# Nanobody variants against a Streptomyces DUF5318 domain-containing protein

Target sequence: MSTAHDPVSYEESSSQEYSQRAADRFELVRHARRYLVASGPCPRCNAHLDIPVVTEAVRRLGNGALASGATEVPMYCVCEGEHQGRPDGEEGCGAYWLLVLPADVT

Starting nanobody, numbered sequentially along the chain: QVQLQESGGGLVQPGGSLRLSCAASGFIFSIHSMRWYRQAPGEEREFVAFISVFGGSTNYADSVKGRFTISRDNGKNTLYLQMNSLKPEDTAVYFCVARQGPFNRSWGQGTQVTVSS

Here is the predicted structure of the unmutated complex.
Amino acid sequence: MSTAHDPVSYEESSSQEYSQRAADRFELVRHARRYLVASGPCPRCNAHLDIPVVTEAVRRLGNGALASGATEVPMYCVCEGEHQGRPDGEEGCGAYWLLVLPADVT
Amino acid sequence: QVQLQESGGGLVQPGGSLRLSCAASGFIFSIHSMRWYRQAPGEEREFVAFISVFGGSTNYADSVKGRFTISRDNGKNTLYLQMNSLKPEDTAVYFCVARQGPFNRSWGQGTQVTVSS
């Protein structure tokens, strides 16, 4: 069974608060030279997420390179929990945010 | 440049089977959830099937449940759709779709499936 999540209705939404909660609560665990997993609770529905990140793809596709060398990476909820109103073919609760990856992991 | 190339479509009798393939390149296939959509002439695109990143979760439109099976082979960067017990109403162009961000979806060019009596 999934751990607790908030069964909020599906809503594609973002805020700086989501990004801040993700920055505070997600862990980055390296599994291979160019492969990380970002793990933590969705900032909207609280479902536990394990989101794979390929650092070369982040560098190429990320559009949030910072002066410090860190990179802002767009993320979205991929939980399997039920959310009323979720369109067929979608996953998660609809939340999306930016996760900052430090330069030393990219 | 993301590329999704569908194949395996064709003409088949009702009750027959086809297996569609979608070869993916230009992105890291193994970290993206994948989907099949279809579009019949004069209709809007319709969701058919979904598969999660690691293949542990699948979902289907009611009209195809029990007849169609989505699968993926991350080692070959390929998405599949096994279509059994085909009906004339399954006639459509079938599209492979990757969600690559909150608003970014990449679509293939499609492969025609025709089920004729």

All structures and changes in binding described here were computed, not measured.

## CDR2 and the neighbouring loops

The first variant was F50→L + S57→I. In the binder's CDR2, F50 had rested on target E91, and S57 had grazed target E80. Honestly, the mutant looked like a wash in the prediction. L50 lay against target G89 and E91, and I57 against E80, but the added contact brought no evident benefit. The starting sequence remained the working design.

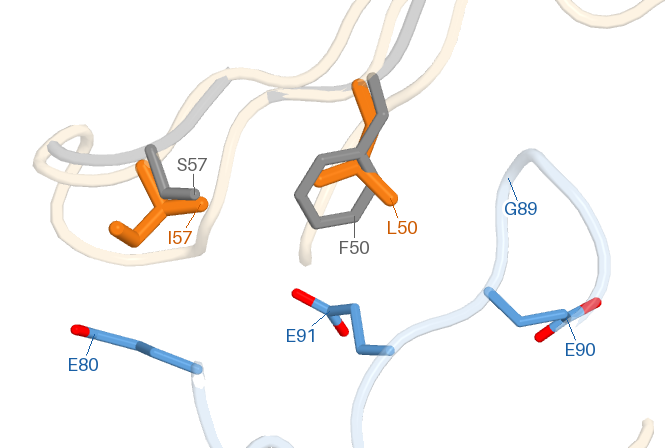
F50→L + S57→I near target E80, G89, E90 and E91, with old side chains gray, new ones orange and target residues blue. The close-ups each come from a single predicted structure, whose polar contacts are dashed; some don't hold up in repeat predictions, and the text doesn't count them.

I28→L changed a CDR1 residue that sat against target V54. In summary, predicted binding moved in neither direction. L28 met the same valine, suggesting that either aliphatic shape could serve, and I28 stayed.

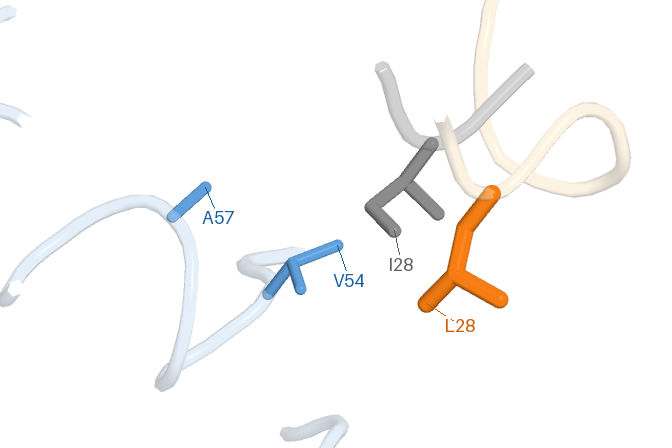
I28→L beside target V54 and A57.

F50→W + R99→N altered the ring on target E91 and a CDR3 arginine that lay on target Y76 and formed a salt bridge with E90. The thing to know is that the pair greatly weakened the predicted interaction. No reliable bound arrangement emerged. Losing the charge pair or crowding in a tryptophan could each have been responsible.

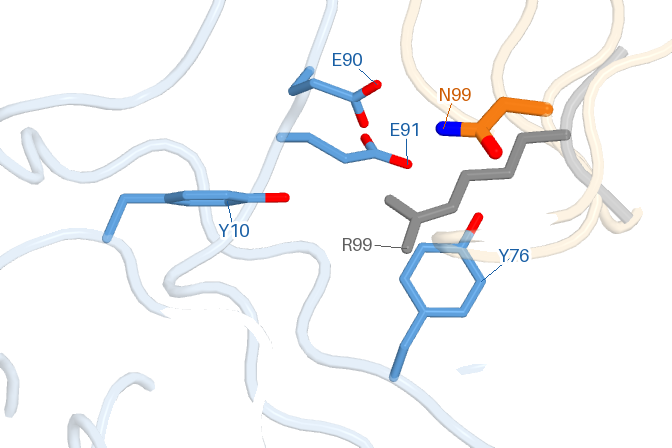
R99→N with target Y10, Y76, E90 and E91.

S57→L replaced the serine that skimmed target E80. Frankly, modelled binding looked about the same. L57 settled against E80, and binder R35 gained a salt bridge to target E91. As with isoleucine, extra hydrophobic bulk here seemed to offer little, and it was not kept.

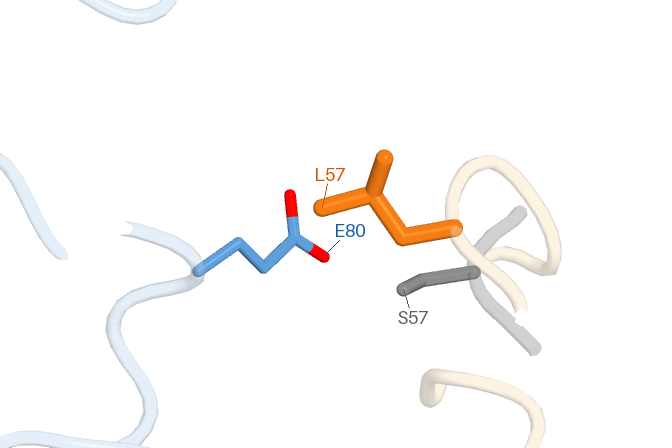
S57→L next to target E80.

H32→T + F54→S paired a CDR1 histidine that had no stable target contact with a CDR2 ring that leaned on target P52. The direction of predicted binding was upward, and this became the working design. Neither new residue touched the target steadily, so the contacts did not explain the gain or show which mutation supplied it.

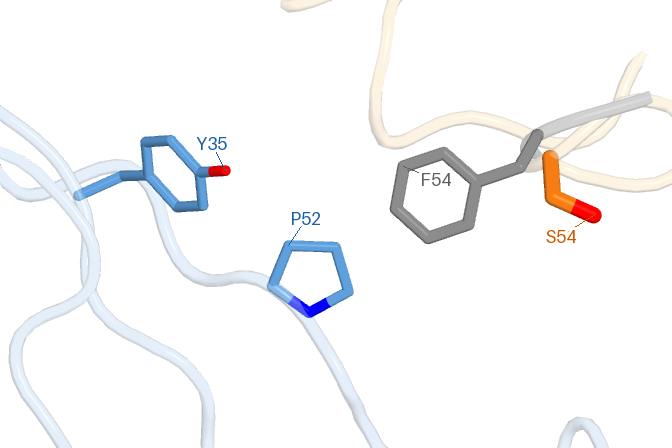
F54→S with target Y35 and P52.

## Around target G89 to E91 and the P52 patch

S57→G + R99→I removed a serine then resting on target E80, along with the arginine spanning target Y76 and E90. The main point is that the computed interaction became much weaker. The binder could not be placed with confidence. Isoleucine cannot pair with a carboxylate, a plausible cause, though glycine may also have loosened CDR2.

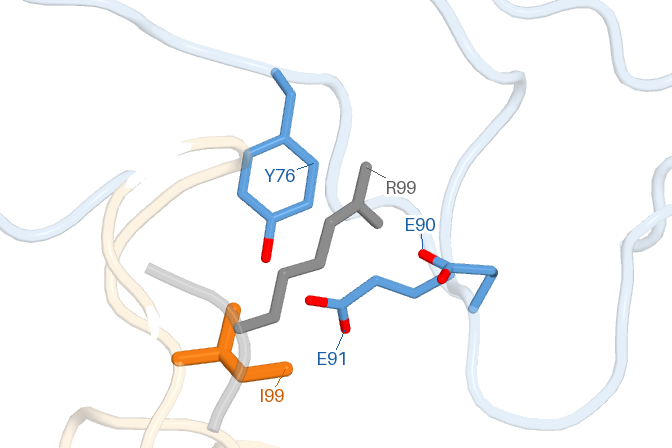
R99→I among target Y76, E90 and E91.

In R35→G + F103→W, the binder's arginine had donated a hydrogen bond to the backbone of target G89, and its phenylalanine had lain against target Y96. This honestly looked like a long step backward in the prediction. The position of the bound nanobody was uncertain, leaving both the missing hydrogen bond donor and the larger ring as possible causes.

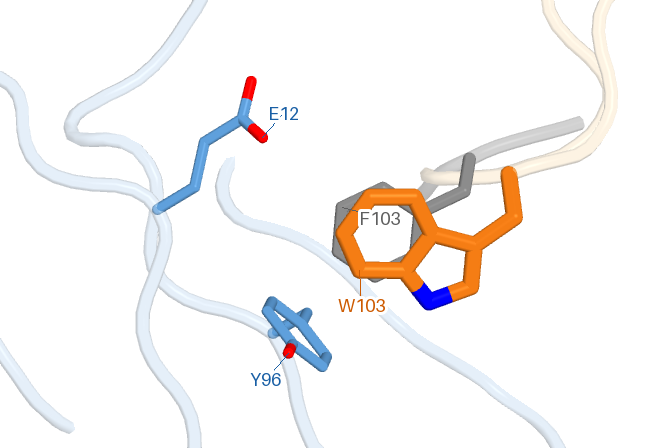
F103→W near target E12 and Y96, with the variant laid onto the earlier design's pose.

S33→A took away a CDR1 hydroxyl that was hydrogen-bonded to target E91. The net effect on predicted binding was close to none. A33 only brushed E91, so the bond appeared dispensable, at least with a small replacement. The working design kept S33.

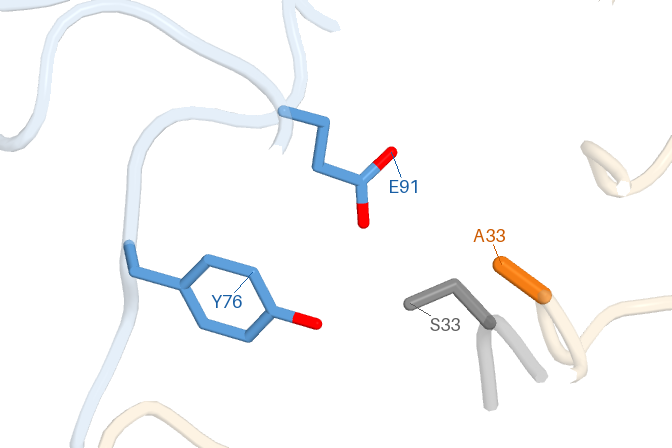
S33→A with target Y76 and E91.

I31→L reshaped a CDR1 side chain in contact with target P52. What mattered was that it strengthened the modelled interaction, and it was carried forward. L31 retained P52 and also reached target V37. Moving the branch one carbon outward probably fitted this hydrophobic patch better.

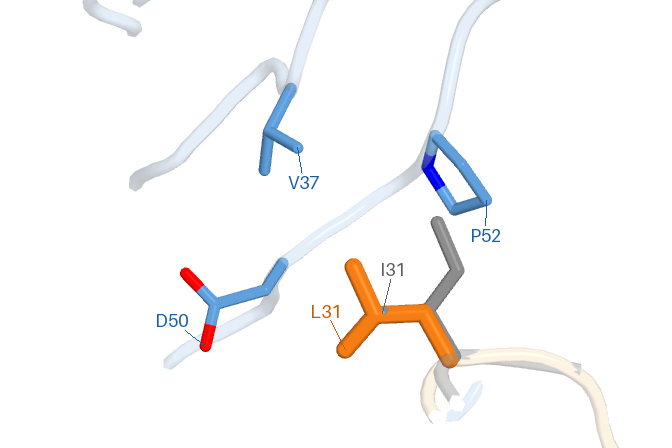
I31→L by target V37, D50 and P52, with the old binder laid onto the new pose.

S54→G + R99→Y came next. Binder S54 by now formed hydrogen bonds to target E80 through both backbone and side chain, while R99 still engaged target Y76 and E90. The mutant looked like a major setback for predicted binding. G54 hardly reached E80, Y99 kept Y76 without the salt bridge, and binder F50 lost contact with target G89. Aromatic packing apparently could not make up for the missing polar interactions.

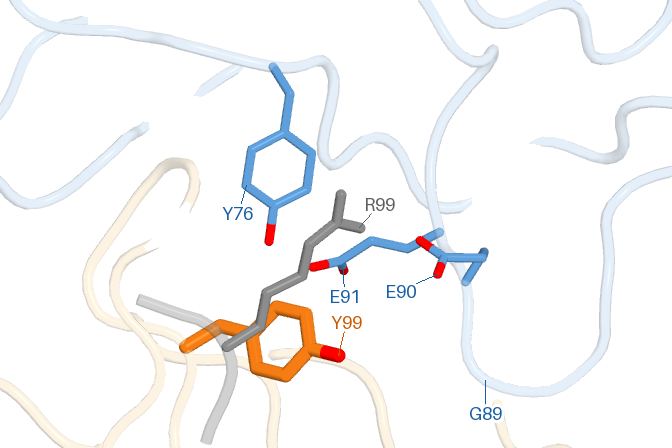
R99→Y with target Y76, G89, E90 and E91.

L31→I + R35→L changed the leucine on target V37 and P52 and the arginine that bonded to target G89 and E91. In short, predicted binding went down. I31 touched target Y35, P52 and V54, while L35 merely rested on G89. Binder I28 lost target Y35 and P52, and binder S52 left target E80 as S57 moved against it. Undoing the favorable leucine likely contributed, so the cost of losing R35 remained unclear.

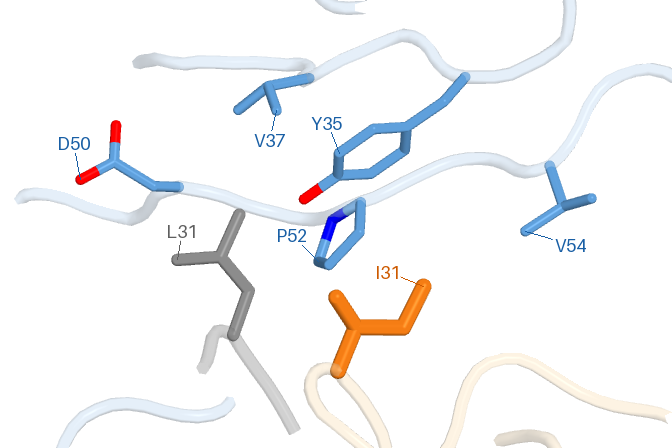
L31→I among target Y35, V37, D50, P52 and V54.

## CDR2 at target E80

V53→S + S57→R replaced two CDR2 residues that each made only glancing contact with target E80. The thing to note is that the pair greatly strengthened the predicted interaction, and both entered the working design. S53 remained marginal, while R57 hydrogen-bonded to the E80 backbone despite the nearby positive charge of target R86. Target E91 also switched its salt bridge from binder R35 to R99. The backbone bond may have helped, but neither mutation was tested alone.

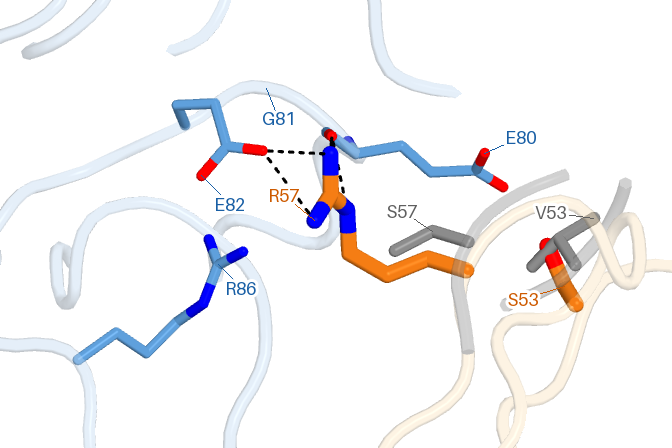
V53→S + S57→R with target E80, G81, E82 and R86.

L31→I + R57→L altered the leucine now covering target V37, D50 and P52 and the arginine bonded to target E80. Candidly, the model made this look like a large step backward. I31 held only P52, L57 touched E80 without a hydrogen bond, and binder I28 came away from target H31 and P52. This fitted the earlier preference for L31, with the lost backbone bond a possible further cost.

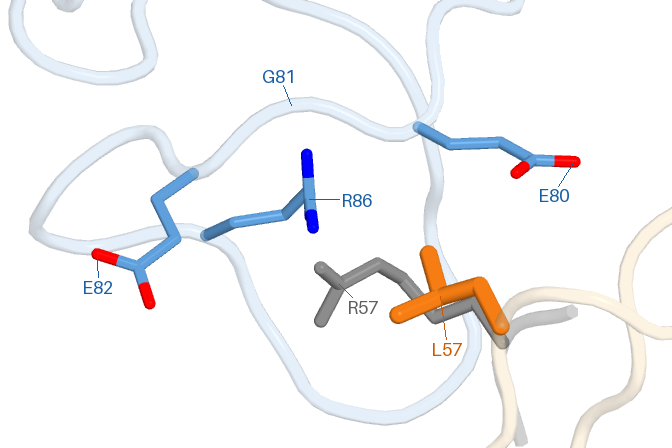
R57→L beside target E80, G81, E82 and R86.

## CDR3 and the wider interface

R105→N removed a CDR3 salt bridge to target E90. The computed direction for binding was upward, and the mutation joined the working design. N105 had no lasting target contact, binder R99 lost its bridge to target E91, and the backbone of binder F27 gained a hydrogen bond to target Y35. The binder may have settled more favorably, but the local contacts did not explain the result.

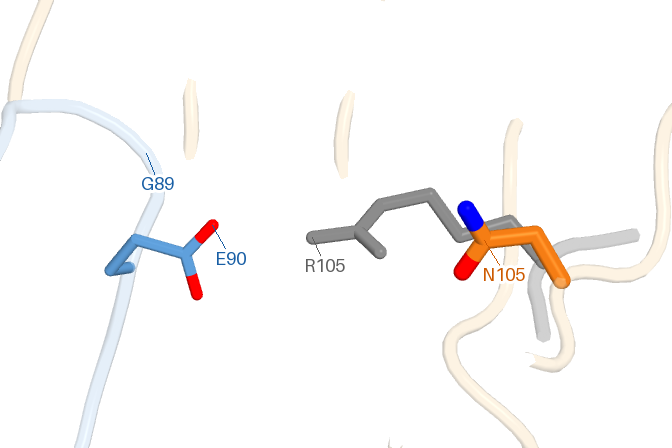
R105→N near target G89 and E90.

F27→S + P102→S changed that CDR1 residue at target Y35 and a CDR3 proline nestled among target P74, M75, Y76 and Y96. The key result was a much weaker predicted interaction. The binder shifted, with S27 packing against and hydrogen-bonding to Y35 while S102 made only faint contacts. Binder Q100 reached target P52 and binder G101 bonded to target Y76, but I28, L31 and F103 lost target H31, D50 and Y96, respectively. The rigid proline had probably helped seat the loop, although S27 could have shared the blame.

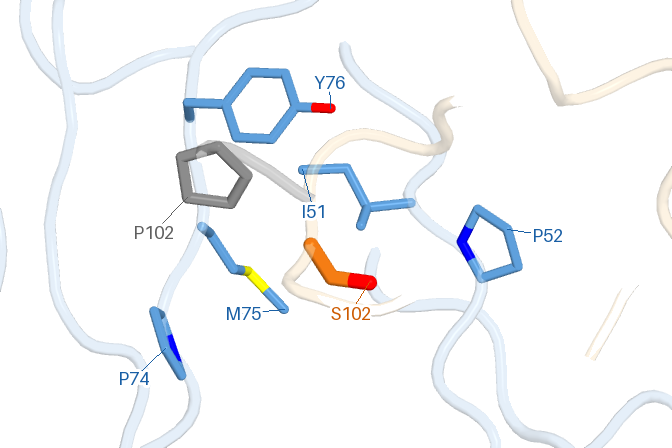
P102→S with target I51, P52, P74, M75 and Y76, the old binder laid onto the new pose.

R99→Y + F103→L replaced the CDR3 arginine at target Y76 and E90 and the ring at target Y96. In truth, predicted binding looked far poorer. Y99 scarcely met Y76, and L103 lay instead against target A57, V58, L61 and V73. Binder P102 also lost Y96, though the backbone of binder G26 bonded to target Y35. The new contacts seemed a poor trade for the salt bridge and tyrosine packing.

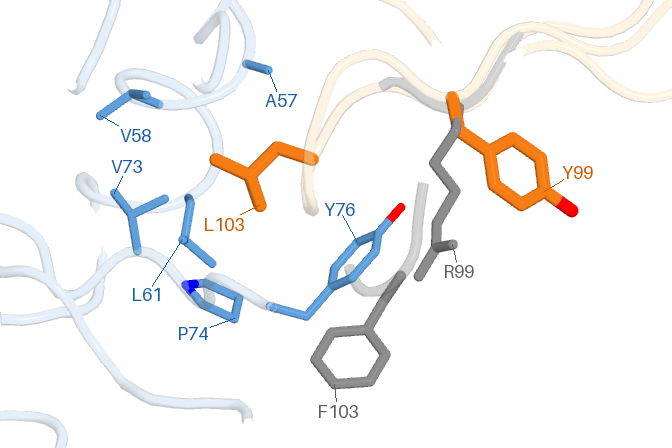
R99→Y + F103→L with target A57, V58, L61, V73 and Y76, the old binder laid onto the new pose.

R57→N exchanged the CDR2 arginine, at this point resting on target E80 close to R86. Summing up, modelled binding held level, and R57 stayed. N57 hydrogen-bonded to the E80 backbone, suggesting that a neutral donor could serve and that positive charge was unnecessary here.

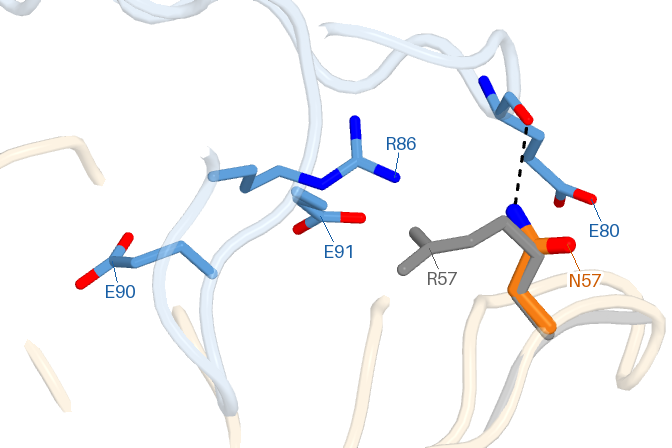
R57→N with target E80, R86, E90 and E91.

S33→L + S52→N enlarged two binder serines, hydrogen-bonded to target E91 and E80, respectively. The thing to know is that the predicted interaction weakened sharply. No dependable pose was found. Since alanine had been tolerated at position 33, crowding by leucine or disruption at position 52 seemed likelier causes than loss of the S33 hydroxyl.

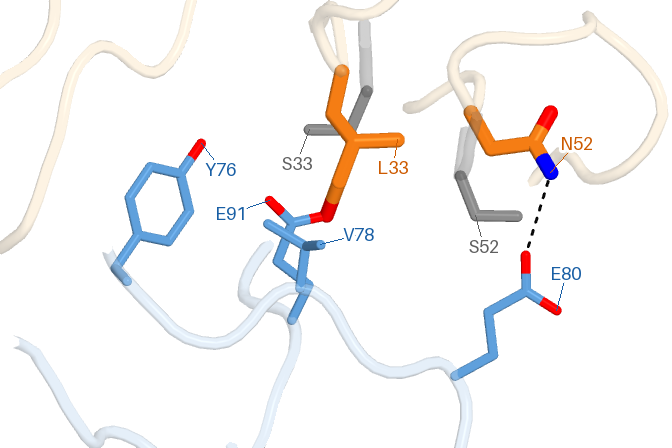
S33→L + S52→N among target Y76, V78, E80 and E91.

L31→F + P102→G changed the leucine on target V37, D50 and P52 and the proline on target P74, M75, Y76 and Y96. Honestly, the prediction looked like a steep decline. F31 kept only P52, and G102 just skimmed P74 through Y76. Binder F27 lost its bond to target Y35 and binder I28 lost target H31 and P52, while F103 picked up target E12. Both patches seemed to fit less well, so neither mutation could be singled out.

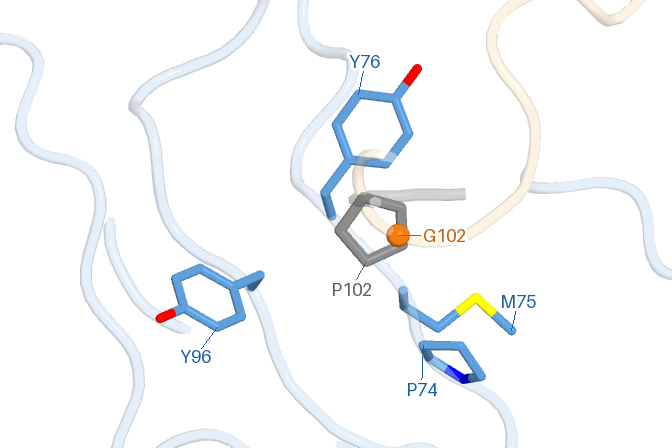
P102→G with target P74, M75, Y76 and Y96.

## The whole binding surface

The best design carried I31→L + H32→T + V53→S + F54→S + S57→R + R105→N. It was predicted to bind far better than the start, with a confidently modelled interface.

Final sequence: QVQLQESGGGLVQPGGSLRLSCAASGFIFSLTSMRWYRQAPGEEREFVAFISSSGGRTNYADSVKGRFTISRDNGKNTLYLQMNSLKPEDTAVYFCVARQGPFNNSWGQGTQVTVSS

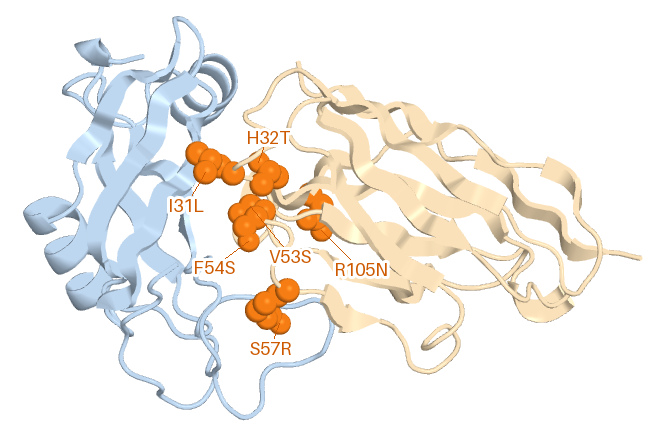
The final complex, with the target pale blue, the binder pale orange and side chains that differ from the start as orange spheres.

The predictions favored a binder that covered two largely nonpolar patches and offered polar partners to the target's acidic loops. In CDR1, that meant leucine rather than isoleucine at 31 against target V37, D50 and P52, supported by an aliphatic residue at 28 and the F27 backbone bond to target Y35. In CDR3, P102 and F103 covered the patch around target Y76 and Y96, while R99 combined packing on Y76 with a salt bridge to E90.

Along target D88 to E91, the favored binder had a small residue at 33, arginine at 35, and support from F47, F50 and N59. At target E80, it offered serines at 52 and 54 and arginine or asparagine at 57, where hydrophobic replacements had brought no gain.

The predictions argued against replacing binder R99, P102 or R35, or enlarging S33 and S52 together, although all of that evidence came from paired mutations. They did not reward every charge pair with this acidic surface: at binder position 105, an asparagine with no steady contact was favored over a salt-bridging arginine.